Client: The target is the bacterial ATP-dependent Clp protease adapter protein ClpS, with this sequence: MIVAESTPRQKQSPQTAAQTQPAEAWRVVVLNDPVNRMSYVVMVLRRVFGFDEPRARQHMLQVHEQGRSIVWTGTREQAEAHLFSLHQWHLTAIIQADETS

The starting minibinder is: SAEEAALERRAKKTVAVLKLLARYFAEEGMISEGDKEELLRYLDEGKYEEFLALARKLARENGKVAIHLSEIEYLIAWLLKYQAKKAQ

Consultant: Every structure and outcome here is a computed prediction, without experimental confirmation.

Client: Does changing the binder's Ala16 to Met, Val17 to Ser and Glu71 to Arg favour binding or disfavour it?

Consultant: It strongly disfavours predicted binding, and the binder adopts a different pose. In helix 1, position 16 leaves the target's His90, while position 17 trades packing against Tyr40 for a hydrogen bond to Asn32's backbone. In helix 4, Glu71 hydrogen-bonds to the backbone of target Arg37, Ser39 and Tyr40, whereas Arg71 engages Asp33 and His90 through Thr92. With three changes together, none can be singled out.

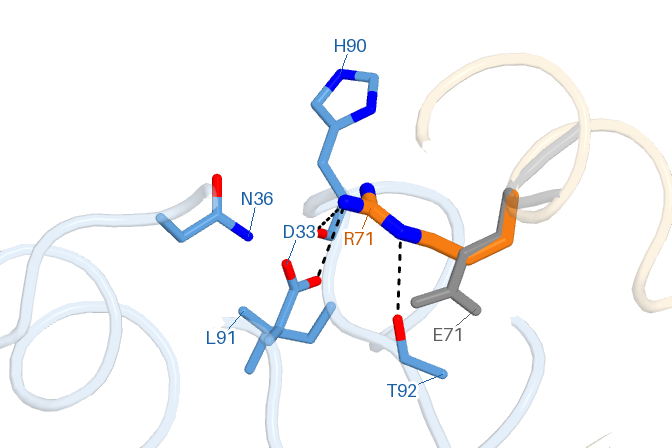
Glu71 to Arg, with the old binder laid onto the new pose, showing the old side chain in gray, the new in orange, and target Asp33, Asn36, His90, Leu91 and Thr92 in blue. The close-ups each come from a single predicted structure, whose polar contacts are dashed; some don't hold up in repeat predictions, and the text doesn't count them.

Client: Suppose someone changes Leu21 to Asp. Would that be an upgrade?

Consultant: No, a predicted downgrade. Leu21, in helix 1, rests against the target's Tyr40, while aspartate only grazes Tyr40 and Met43. A short, charged side chain is probably a poor substitute for a hydrophobic one beside that ring.

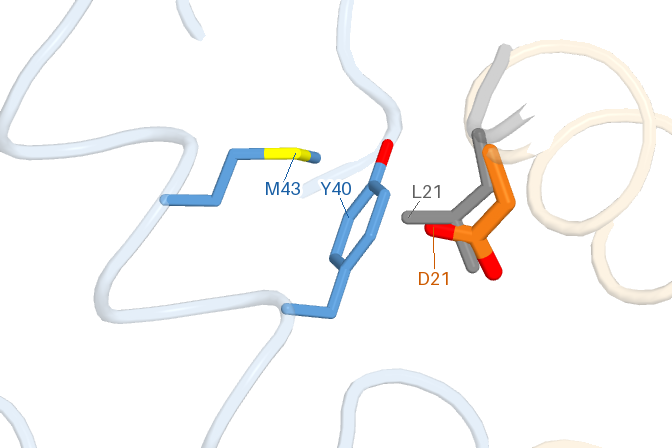
Leu21 to Asp, with target Tyr40 and Met43.

Client: How does Ile67 to Tyr change affinity for the target?

Consultant: It is predicted to raise it. Ile67, in helix 4, hardly reaches the target's Ser39. Tyrosine lies against that serine and hydrogen-bonds to target Arg57, so its length and hydroxyl plausibly both help. This variant becomes the parent sequence, on which further changes are made.

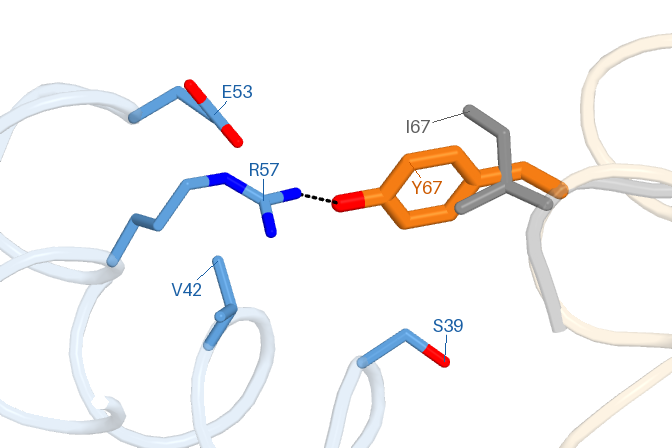
Ile67 to Tyr, with target Ser39, Val42, Glu53 and Arg57.

Client: Is it correct to say that the Glu27 to Leu variant outperforms the parent sequence?

Consultant: No, it underperforms in predicted binding. Glu27, in helix 1, forms a salt bridge with the target's Arg47, and leucine finds no lasting contact. Losing the charge pair is the likely cost.

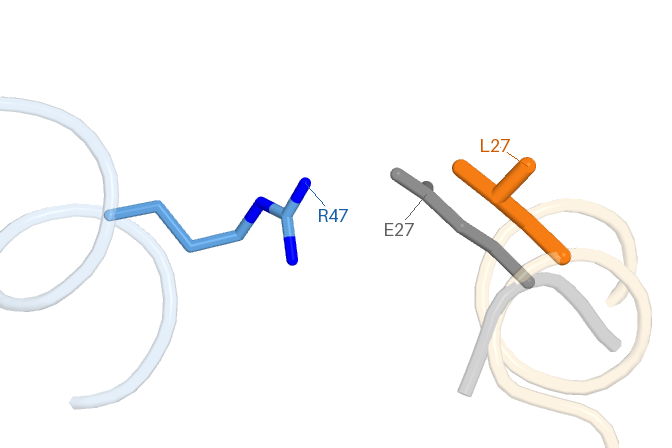
Glu27 to Leu, with target Arg47.

Client: Does Tyr74 to Trp do anything to binding at all?

Consultant: Not really, it is modelled as neutral. Tyr74, in helix 4, leans on the target's Arg37 and hydrogen-bonds to Pro34's backbone. Tryptophan keeps Arg37, drops the bond and meets target Val35, which loses its contact with binder Val17. The gains and losses may cancel, and tyrosine stays.

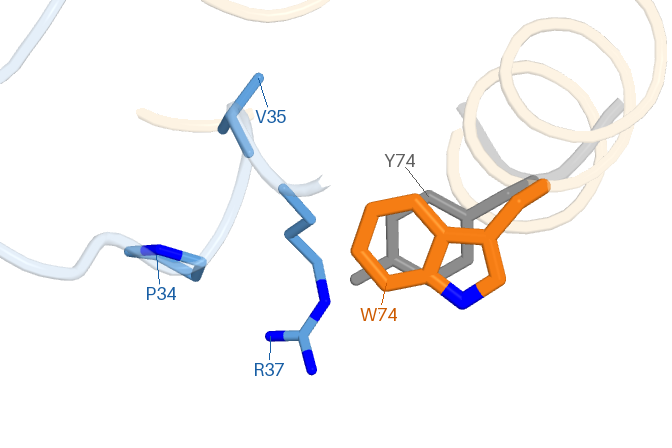
Tyr74 to Trp, with target Pro34, Val35 and Arg37.

Client: Does combining Leu20 to Asn, Tyr67 to Ile and Gln83 to Arg favour binding or disfavour it?

Consultant: It greatly favours predicted binding. Leu20, in helix 1, simply sits against the target's Trp89. Asparagine keeps that contact, adds packing against Tyr40, and hydrogen-bonds to both Tyr40 and Gln88's backbone. In helix 4, restoring Ile67 gives up the bond to target Arg57, and position 83 has no persistent contact either way.

An amide can both donate and accept hydrogen bonds, making Asn20 the likeliest contributor, though its effect is not isolated. All three changes enter the parent sequence.

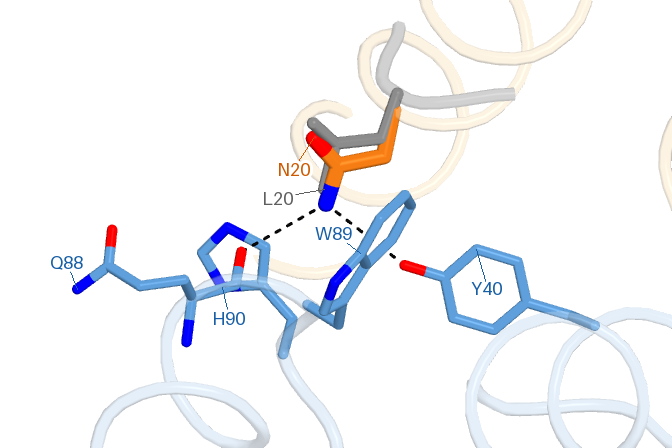
Leu20 to Asn, with target Tyr40, Gln88, Trp89 and His90.

Client: Suppose someone changes Val17 to Ala, Leu21 to Tyr and Glu27 to Ser. Is that an upgrade?

Consultant: No, a large predicted downgrade. In the parent sequence, Val17 touches target Val35 and Tyr40, Leu21 also meets Tyr40, and Glu27 pairs with Arg47. The variant cannot be placed reliably on the target, so there are no new contacts to interpret.

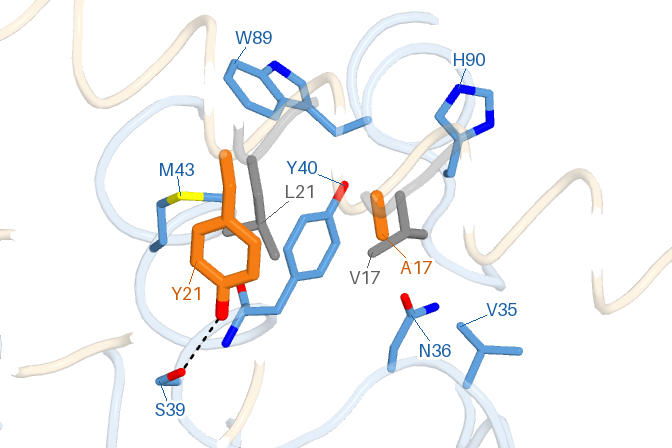
Val17 to Ala and Leu21 to Tyr, with target Val35, Asn36, Ser39, Tyr40, Met43, Trp89 and His90.

Client: How do Ala16 to Val, Glu27 to Asn and Glu28 to Val together change affinity?

Consultant: They are expected to lower it sharply. Position 16 still touches the target's His90, but both helix 1 salt bridges to target Arg47 disappear. Removing the two negative charges probably matters, although extra bulk at 16 could contribute.

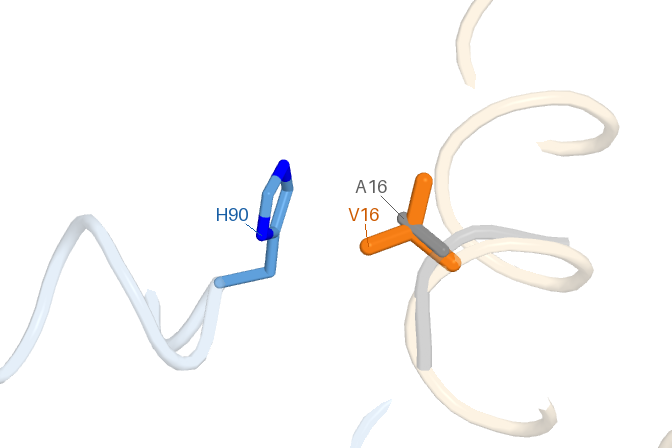
Ala16 to Val, with target His90.

Client: Does the Val17 to Ile variant outperform the parent sequence?

Consultant: No, its computed binding is far weaker. Isoleucine retains valine's contacts with target Val35 and Tyr40 and adds Asn36, while binder Leu75 shifts from target Val35 to Arg37. The contacts do not readily explain so large a drop, but the site may be too tight for another carbon.

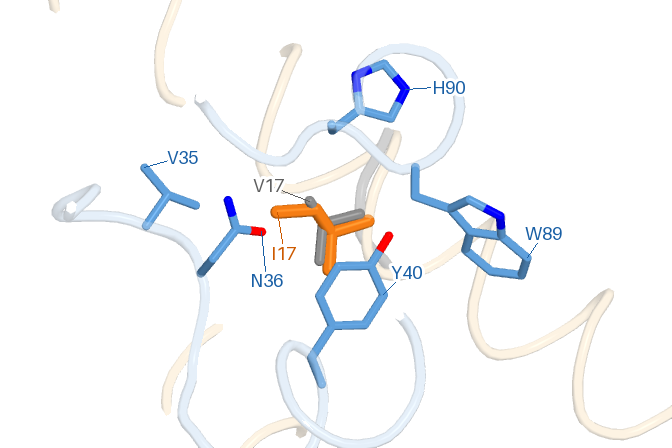
Val17 to Ile, with target Val35, Asn36, Tyr40, Trp89 and His90.

Client: Does Lys64 to Glu do anything to binding?

Consultant: Not really, the prediction is about the same. Neither side chain at this helix 4 position holds a contact with the target, which probably explains why reversing the charge matters so little. Lysine stays.

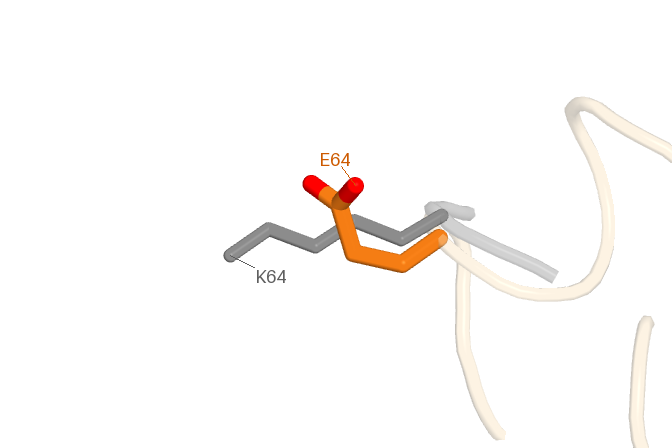
Lys64 to Glu, with no target residue close enough to be drawn.

Client: Does Arg10 to Asn favour binding or disfavour it?

Consultant: It disfavours it, as modelled. Arg10, in helix 1, lies along the target's Pro34 and Val35, but asparagine reaches only Val35. Binder Val17 and Leu75 also lose touch with that valine, suggesting that the longer side chain helps seat this target loop.

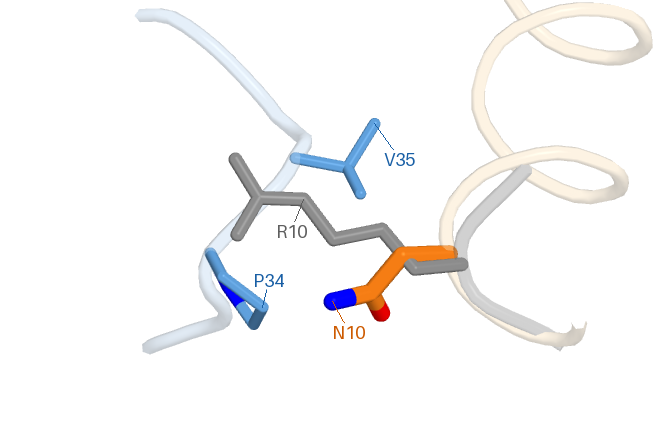
Arg10 to Asn, with target Pro34 and Val35.

Client: Would changing His68 to Asn be an upgrade for binding?

Consultant: No, a predicted downgrade. His68, in helix 4, both hydrogen-bonds to the target's Ser39 and presses against it. Asparagine keeps only the bond, which suggests that the ring's surface is useful here.

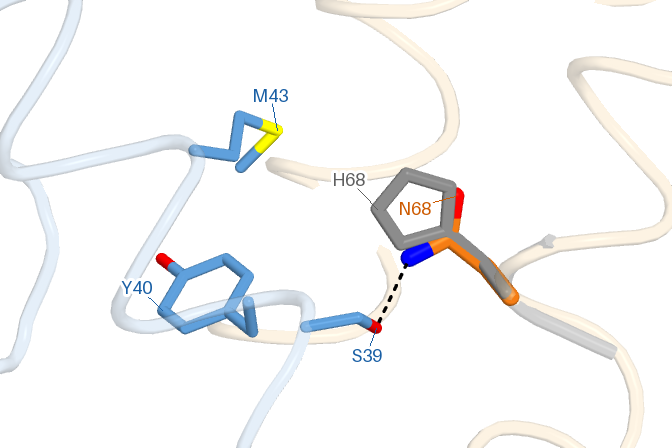
His68 to Asn, with target Ser39, Tyr40 and Met43.

Client: How does Lys13 to Arg change affinity?

Consultant: It lowers the expected affinity. Lys13, in helix 1, forms a salt bridge with target Asp33, hydrogen-bonds to Thr92 and His90's backbone, and lies against Val35 and His90. Arginine preserves everything except the packing against His90. Its broad, flat tip may fit less well despite carrying the same charge.

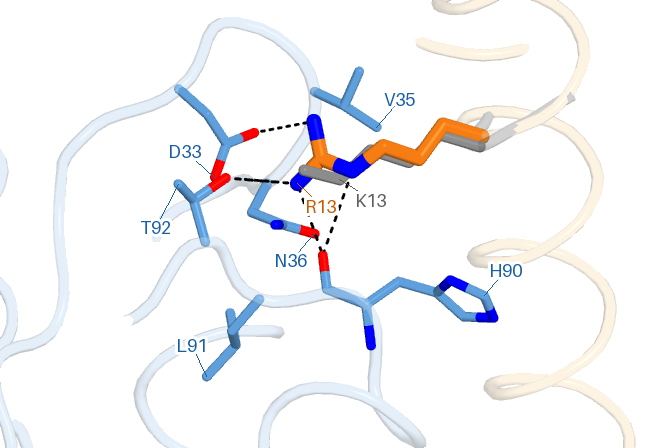
Lys13 to Arg, with target Asp33, Val35, Asn36, His90, Leu91 and Thr92.

Client: Is it correct that a variant with Tyr24 to Leu, Glu28 to Tyr and Leu75 to Phe outperforms the parent sequence?

Consultant: No, it is predicted to underperform. In helix 1, Leu24 keeps target Met43 and Arg47 and adds Trp89, while Tyr28 trades the Arg47 salt bridge for contact with Met43. In helix 4, Phe75 keeps target Val35 and adds Arg37. Binder Asn20 also loses its bond to target Gln88. The added packing may not repay the lost polar interactions, but the changes cannot be judged separately.

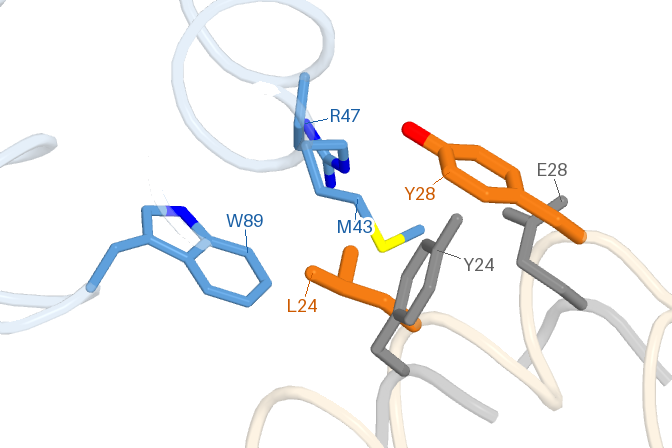
Tyr24 to Leu and Glu28 to Tyr, with target Met43, Arg47 and Trp89.

Client: Does Tyr74 to Pro do anything to binding at all?

Consultant: Yes, it weakens modelled binding. Both residues touch the target's Arg37, so the contacts offer little explanation. Proline lacks a backbone amide hydrogen and may distort helix 4.

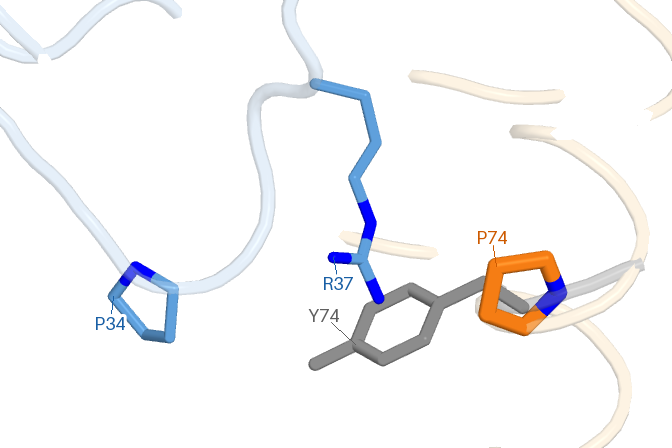
Tyr74 to Pro, with target Pro34 and Arg37.

Client: Does Thr14 to Asn favour binding or disfavour it?

Consultant: It is predicted to disfavour it. Either residue at this helix 1 position only brushes the target's Val35. Binder Val17 loses its contact with Val35, yet binder Glu71 and Tyr74 gain hydrogen bonds to the target's backbone, leaving the cause unclear.

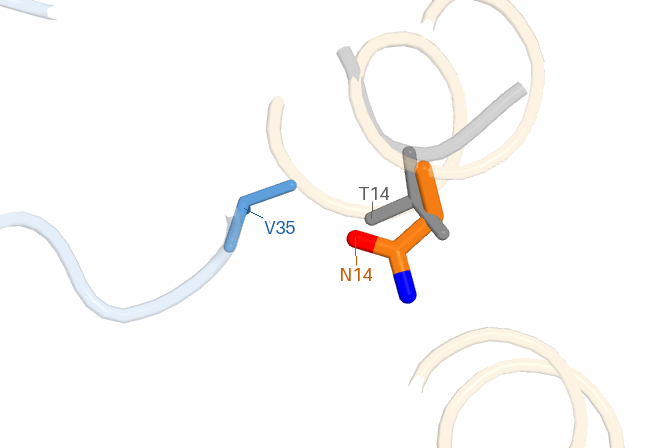
Thr14 to Asn, with target Val35.

Client: Suppose someone changes Lys13 to Leu. Would that be an upgrade?

Consultant: No, a large downgrade in computed binding. Leucine still lies against target Val35 and His90, but loses the salt bridge to Asp33 and the hydrogen bonds to His90 and Thr92. The bond from binder Asn20 to target Gln88 goes too. This site appears to need lysine's charged tip.

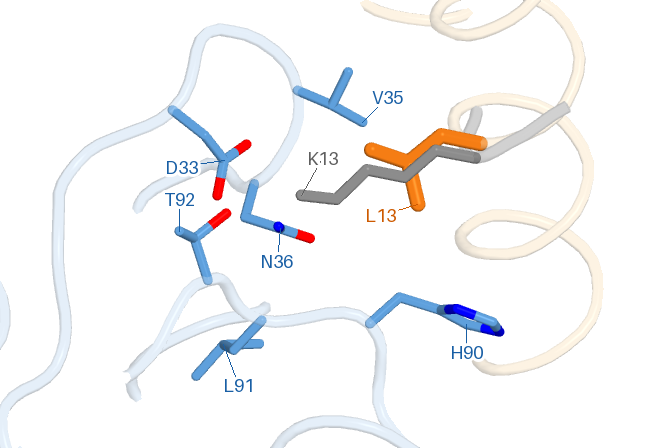
Lys13 to Leu, with target Asp33, Val35, Asn36, His90, Leu91 and Thr92.

Client: How does Glu71 to Arg on its own change affinity?

Consultant: It greatly lowers predicted affinity. In the parent sequence, Glu71 hydrogen-bonds to the backbone of target Met38, Ser39 and Tyr40, and to Ser39's side chain. Arginine merely touches target Arg37, which binder Tyr74 no longer contacts. Glutamate probably caps the start of this target helix, where exposed backbone amides suit a negatively charged acceptor. Arginine cannot fill that role.

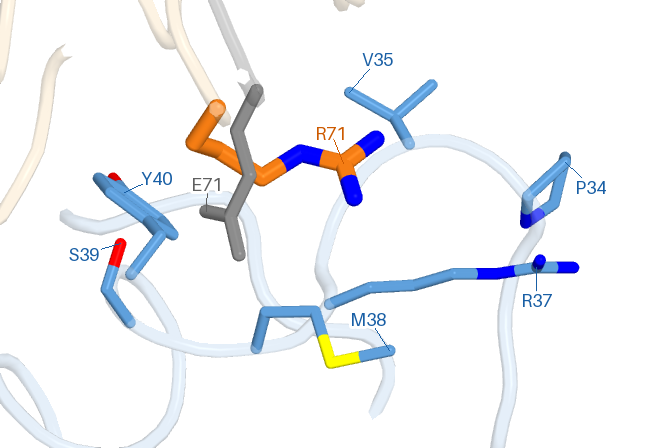
Glu71 to Arg, with target Pro34, Val35, Arg37, Met38, Ser39 and Tyr40.

Client: Is it correct to say that the His68 to Phe variant outperforms the parent sequence?

Consultant: Yes, it outperforms it in predicted binding, and the change is kept. Phenylalanine gives up the hydrogen bond to target Ser39 but still rests against it, and also reaches Met43. Together with the asparagine variant, this suggests that packing matters more here than the hydrogen bond.

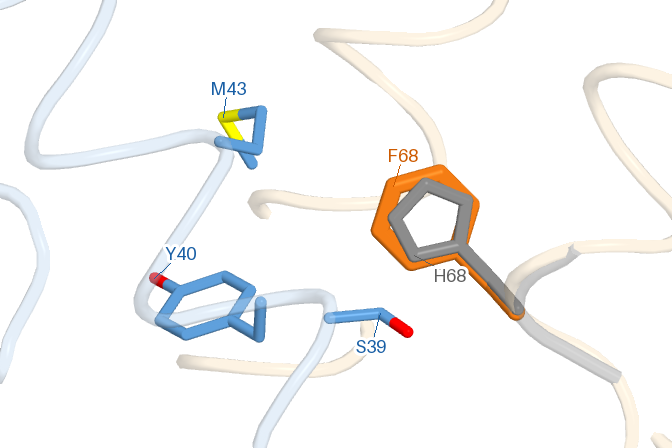
His68 to Phe, with target Ser39, Tyr40 and Met43.

Client: Which design is best overall?

Consultant: That Phe68 variant, which differs from the start by Leu20 to Asn, His68 to Phe and Gln83 to Arg. Its predicted binding is far better than the starting design's, and its interface is modelled with confidence.

Its sequence is: SAEEAALERRAKKTVAVLKNLARYFAEEGMISEGDKEELLRYLDEGKYEEFLALARKLARENGKVAIFLSEIEYLIAWLLKYRAKKAQ

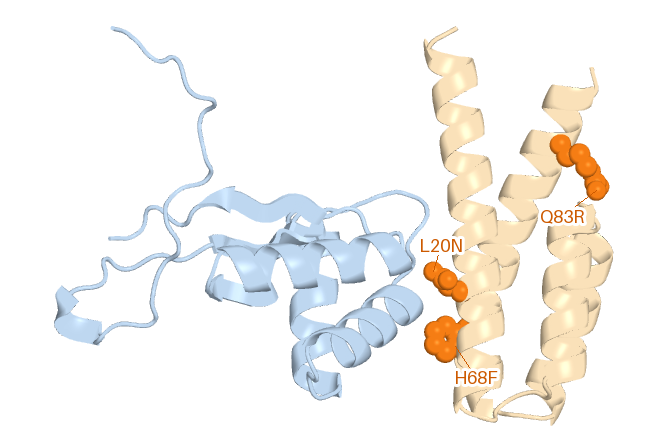
The whole final complex, with the target pale blue, the binder pale orange and the side chains that differ from the start as orange spheres.

Client: What does this target want from a binder?

Consultant: The predictions favour two charged anchors: Lys13 in helix 1, engaging target Asp33, His90 and Thr92, and Glu71 in helix 4, meeting the target backbone from Met38 to Tyr40. They also favour acidic residues facing target Arg47, with direct support for Glu27 and only combined changes supporting Glu28.

Around these, they favour closely fitted packing. Binder Val17 and Leu21 meet target Tyr40, Phe68 and Tyr24 meet target Met43, and Arg10, Leu75 and an aromatic residue at 74 cover the target loop from Pro34 to Arg37. A small amide at binder position 20 appears to suit target Tyr40 and Gln88. Tyrosine at 67 helps on its own, but is untested alongside Asn20.

The predictions argue against replacing either anchor, even Lys13 with arginine, and against isoleucine at 17, aspartate at 21, proline at 74, or asparagine at 10, 14 or 68.